The target is a low-complexity protein from Scytonema hofmannii: MEADFTGANLNGVHLANANVGLATFNRASMRQICLQYALFINGYCKDALLEEANLTGAELAGFLFFGSCLNRAVLRKVKADNTGFNRAMMVQADLQGGSFVGATFNKADLTQANLTSGDFSQADFREAKLDGVNWDDTLLKDALFDPRV

The starting design is a 93-residue minibinder: SPKRTLERTTQAPAGLTQAELLKEAMILVKKVILEVLDEDGDEKAVASLLEVVKVLYRLSQNPKDDGDVVIKIGDVVAVVKPTGEITIRVKVN

In silico complex, binder last:
């Protein structure tokens, strides 16, 4: 699946269980998209709008969300190892119970995000905004943080 | 004006299968994509790097035991050695 949805309007579309691996969503509008249990393996979306998207249980391994807006998105129980969220807006996003081993959050805004019960081992949080993050029961072995404060 | 070359090399752990080495190569290519995006947003270079990811993915699904894997797409060269040395080079405009 190598489709190109650059600039597409997919707001509110119901694509639960869809296979969208290797797809490109650059600058797509995907507000409130329903992608529960979808396959997003090794895809790419730059500057996409994913506010309030439902990605519960999605497989995101190796996907890149560079500069995308995931504010208030639901990423509960996702498989997101080595997924890139660099420069993403993720304010109040719900990442509870997901696997984010080796994922990158450099320069991401995770203000008030829920990371509880997630595996963020080896994740890179350098330069991320982390105010109000809920870290309860979160695994952080070898995760990278800024050395300040 | 002179072109810039971005080159990154990593050494994968010993004992990996060829499929696992190709997966490690995909990780390095994605790190290079992120660096190119951060520097100037050279979309042509990013497109070539994404095509390298696609080739690496397909090879990882049906690997061959043939020594070096060399992928050249546009201004991108990716080399995956059986020793675990992985090199990605891209010319950025």

The site spans strands and loops of the target. Its strands offer the nonpolar surfaces of Y44, L64 and F66, bordered by polar loop residues such as N42, N82 and N86 and by the charges of E2, K46 and R87. The binder meets it with helix 1, mainly residues 27 to 38, and helix 2, mainly residues 43 to 58.

All structures and outcomes here are computed predictions, and none is a laboratory measurement. Each variant is built on, and compared with, the best design so far, called the incumbent.

## Variant 1: V53R + P82Q

Introducing V53R + P82Q is predicted to raise binding. On helix 2, V53 only grazes target N42, whereas arginine lies against it and hydrogen-bonds to the backbone of target N42, G43 and G62. Binder K30 shifts its hydrogen bonding from N42 and G62 to the target's N82 backbone. Binder loop position 82 makes no lasting contact in either form, so R53 is the likelier cause. This variant becomes the incumbent.

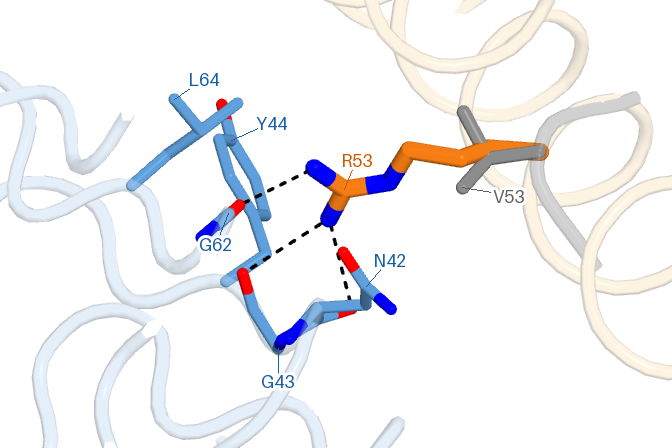
V53R beside target N42, G43 and G62, with the old side chain gray, the new one orange and target residues blue. Only one of the repeated predictions is pictured each time, with dashes for its possible hydrogen bonds; the discussion ignores those that don't recur across predictions.

## Variant 2: K30S + L37A + S48D + R53A

This variant gives a large predicted loss of affinity, and no reliable binding arrangement emerges. Alanine cannot make R53's hydrogen bonds, while the helix 1 edits shorten side chains that touch target L64, K46 and F66. Position 48 has no stable contact to lose. The effects cannot be separated here.

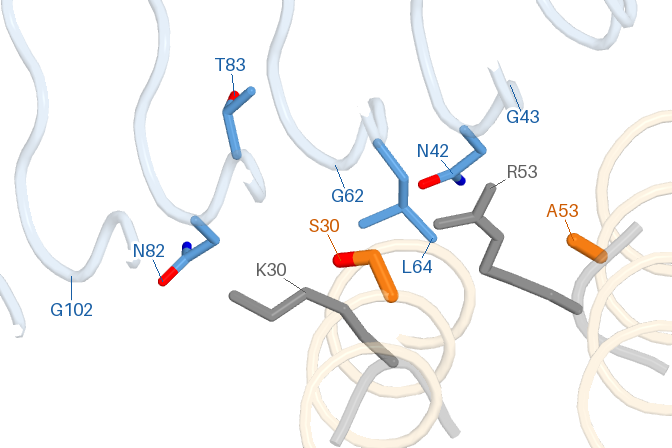
K30S and R53A near target N42, G62, L64 and N82.

## Variant 3: D38N + L50Y + R53Q + K54S

These edits seem, in the model, to diminish affinity sharply, leaving the binder's placement uncertain. D38N removes the charge that pairs with target R87, L50Y adds bulk against Y44, and K54S shortens a side chain resting on L22. Glutamine at 53 can donate hydrogen bonds but lacks arginine's reach.

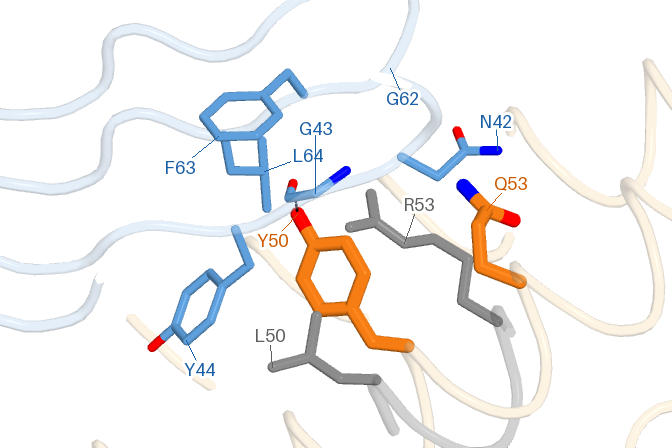
L50Y and R53Q near target N42, Y44 and G62.

## Variant 4: K30R + V46A

Introducing K30R + V46A is expected to lower binding. R30 keeps lysine's contacts and adds a hydrogen bond to target T104, but A46 on helix 2 nearly loses touch with target Y44. The lost nonpolar contact may outweigh the polar gain, though neither edit is tested alone.

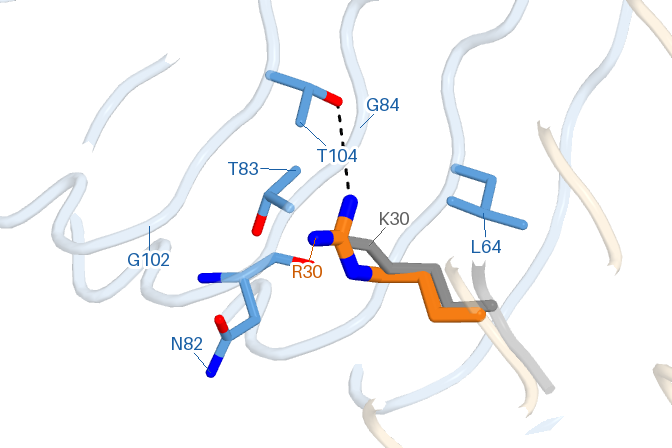
K30R among target L64, N82 and T104.

## Variant 5: L37V + R53Y + K54V + R58I

This combination brings a large predicted loss, with no dependable model of the complex. Helix 2 gives up the basic side chains that meet the target's N42 loop, L22 and E2, and helix 1 has a shorter residue facing F66. Tyrosine probably cannot reproduce R53's spread of hydrogen bonds.

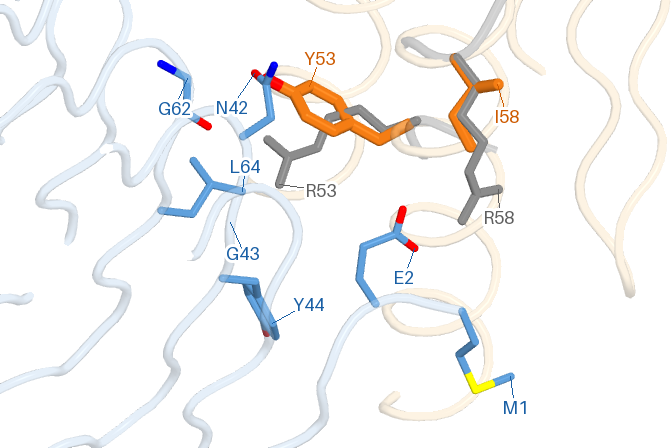
R53Y and R58I near target N42, G62 and E2, with the variant laid onto the earlier design's pose.

## Variant 6: M26Q + L37I + R53H + R58Q

Modelled affinity seems to fall steeply, and the binder again finds no convincing position. Histidine is shorter than R53, and Q58 cannot form a salt bridge with target E2. The other edits alter contacts with target N42, K46 and F66. Every replacement of R53 has now accompanied a collapse, though always alongside other edits.

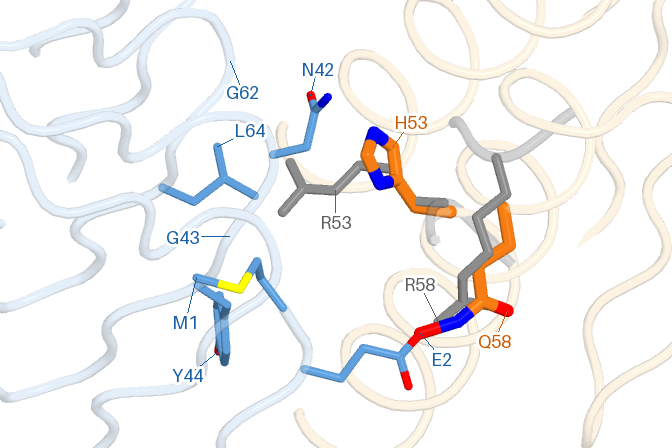
R53H and R58Q near target N42, G62 and E2.

## Variant 7: K30N + D38Y

Introducing K30N + D38Y is predicted to leave binding about intact. N30 still touches target L64 and hydrogen-bonds to the backbone of G62 instead of N82. Y38 gives up the salt bridge to target R87 but lies against F66, N86, R87 and K107 and hydrogen-bonds to N86. Broad aromatic contact may compensate for the lost charge. The incumbent stays.

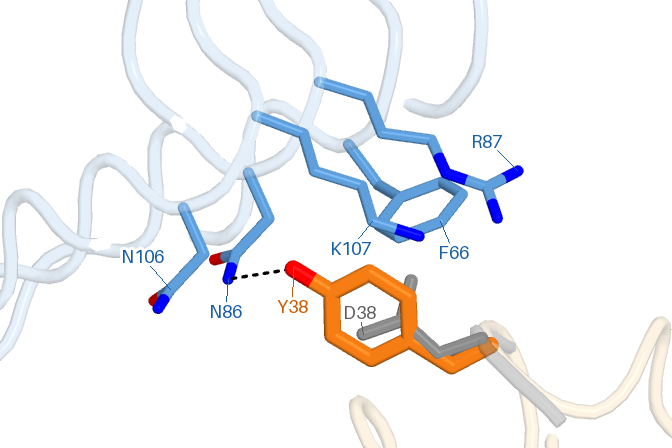
D38Y among target F66, N86, R87 and K107.

## Variant 8: L37Y + V46A

This pair yields a large predicted loss and no trustworthy interface. V46A again trims the contact with target Y44, but variant 4 retained an interface with that edit. Suspicion therefore falls on tyrosine, which may be too bulky where L37 meets target K46 and F66.

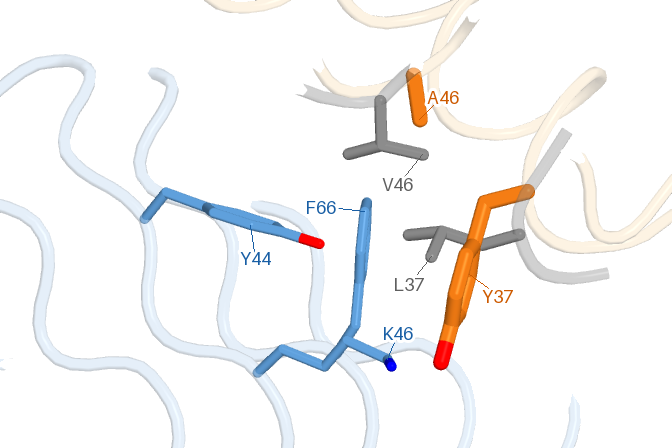
L37Y and V46A facing target Y44, K46 and F66.

## Variant 9: D38A + R58E

D38A + R58E seems to diminish computed affinity. Salt bridges disappear from both helices: A38 hardly reaches target R87, and E58 puts a negative charge beside the negative target E2. Unlike tyrosine, alanine offers little surface in exchange for D38's charge.

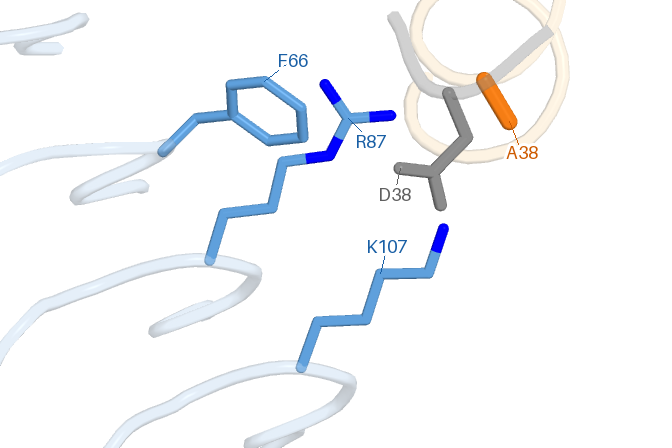
D38A near target F66, R87 and K107.

## Variant 10: L50F + K54A

Introducing L50F + K54A is expected to lower binding greatly, and no credible complex is predicted. A54 removes the long side chain lying on target L22, while F50 places a rigid ring where leucine fits against Y44. Crowding at 50 would also fit variant 3, but both variants shorten K54 as well.

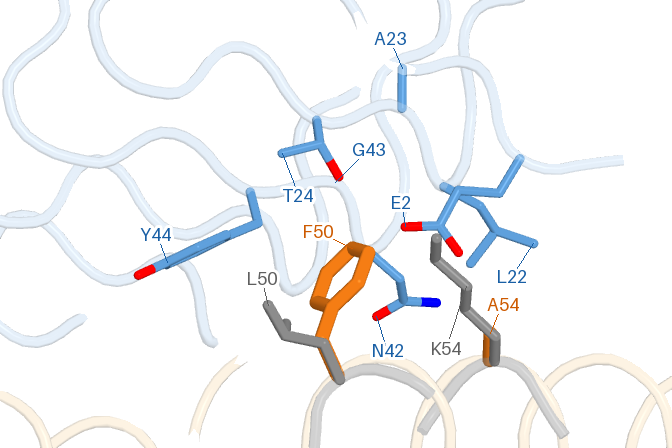
L50F and K54A near target Y44 and L22.

## Variant 11: K30S + L37A

This variant gives a predicted affinity gain. S30 still touches target L64 but loses the hydrogen bond to N82, and A37 keeps F66 while releasing K46. Binder K54 leaves target L22, but I33 gains Y44, L34 gains L64, and D38 adds a backbone hydrogen bond with R87. Smaller side chains may let helix 1 settle closer.

Both edits join the incumbent. Since both also appear in variant 2, that collapse points to R53A or S48D.

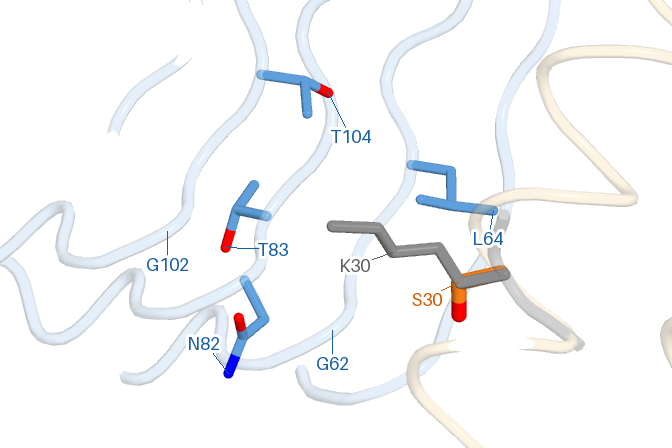
K30S near target G62, L64 and N82.

## Variant 12: M26I + K54R

In the prediction, M26I + K54R seems to diminish affinity. I26 loses methionine's faint contact with target N42. K54, which in the incumbent rests against target E2, becomes an arginine that only brushes L22 and T24. D38's backbone hydrogen bond with R87 also goes. Keeping the charge at 54 does not preserve its contact.

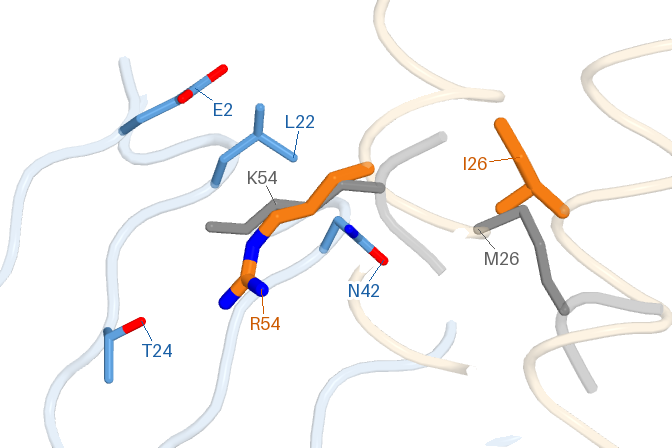
M26I and K54R near target N42, E2, L22 and T24.

## Variant 13: A37Q + D38I

Introducing A37Q + D38I is predicted to lower binding greatly. Q37 still meets target F66. However, D38 now touches F66 and forms salt bridges with both R87 and K107, and isoleucine replaces all this with a glancing contact on N86. Binder I33 also loses Y44. A branched nonpolar residue appears poorly suited to this basic patch.

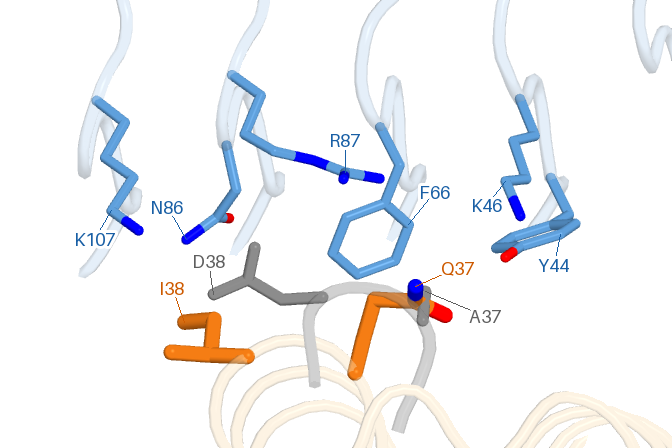
A37Q and D38I near target F66, N86, R87 and K107.

## Variant 14: I33L + R58K

This pair produces a predicted loss. K58 preserves the salt bridge to target E2, but L33 retains only a trace of isoleucine's contact with Y44 and L64. The binder shifts: S30 and L34 leave target L64, and L34 moves to N82 and T104. Side-chain shape at 33 is the likelier cause.

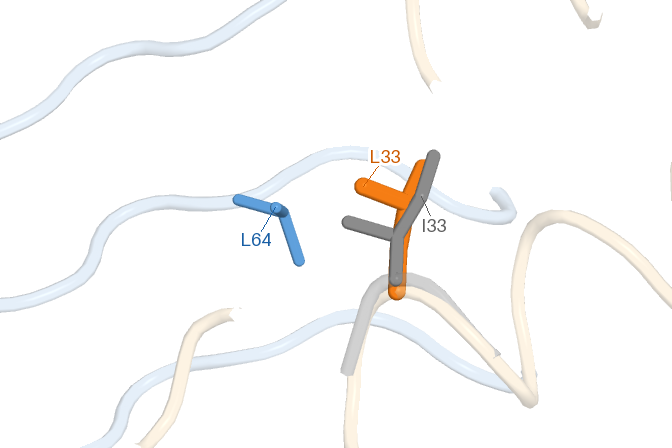
I33L beside target L64, with the old binder laid onto the new pose.

## Variant 15: L34I + D38E

L34I + D38E seems to cut modelled affinity severely. I34 keeps target L64 and F66 but loses N86. The longer E38 still pairs with R87 but loses K107, F66 and the backbone hydrogen bond. Binder S30 and I33 also lose contacts, although K54 regains L22. Even conservative edits apparently disturb the fit of helix 1.

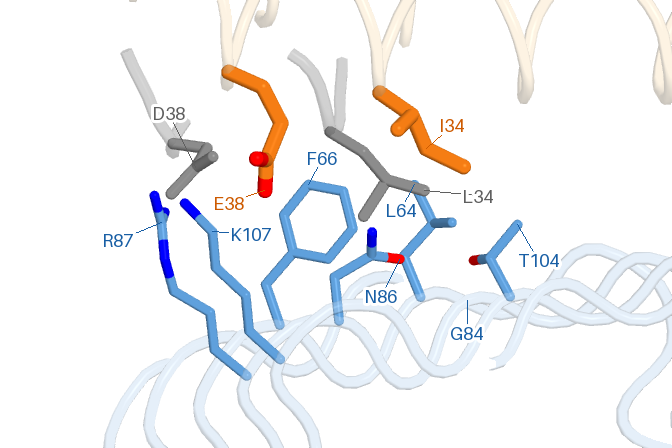
L34I and D38E among target L64, F66, N86, R87 and K107.

## Variant 16: A14K + G41D + S48D + D66S

Introducing these edits is predicted to raise binding. In the loop between the helices, D41 forms a salt bridge with target K46, where glycine had no lasting contact. Positions 14, 48 and 66 make no stable target contact before or after, so the new charge pair is the most plausible cause, though it is not isolated. All four edits are kept. The tolerance of S48D here further implicates R53A in variant 2.

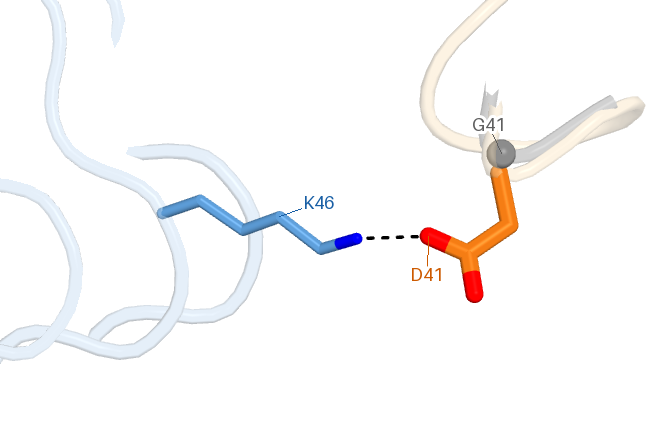
G41D beside target K46.

## What the target wants

Variant 16 is the overall best, with a confidently modelled interface and predicted binding far better than the starting design's. It carries A14K + K30S + L37A + G41D + S48D + V53R + D66S + P82Q: SPKRTLERTTQAPKGLTQAELLKEAMILVSKVILEVADEDDDEKAVADLLEVRKVLYRLSQNPKDSGDVVIKIGDVVAVVKQTGEITIRVKVN

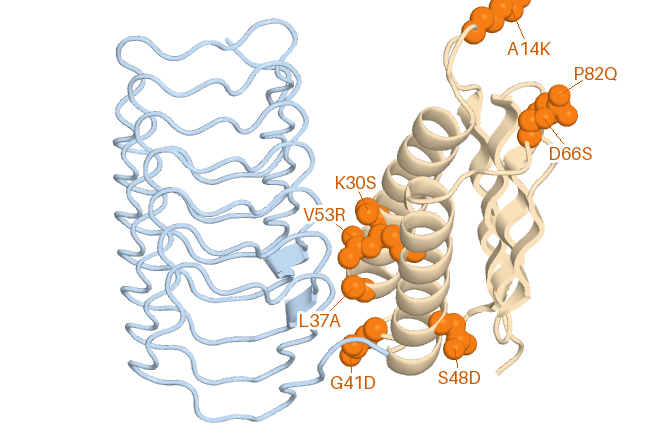
The final complex, with the target pale blue, the binder pale orange and side chains that differ from the start as orange spheres.

The predictions favor a closely fitted aliphatic surface over target Y44, L64 and F66, supplied by binder I33, L34, V46 and L50, with small residues at 30 and 37. Binder I27 on target N82, and Y57 on L22 and I41, extend that surface.

Around it, they favor arginine at 53 to hydrogen-bond with the backbone of target N42, G43 and G62, and a positive charge at 58 for E2. The target's basic residues are met by acids: D38 for R87 and K107, D41 for K46, and E43 for R27. Tyrosine at 38 holds even in one earlier pairing.

The predictions discourage replacing R53, placing aromatic rings at 37 or 50, trimming V46, and facing target E2 with an acid. They also warn against swapping leucine and isoleucine at 33 or 34, and against alanine, isoleucine or glutamate at 38. Because every variant combines edits, these preferences for single positions remain inferences.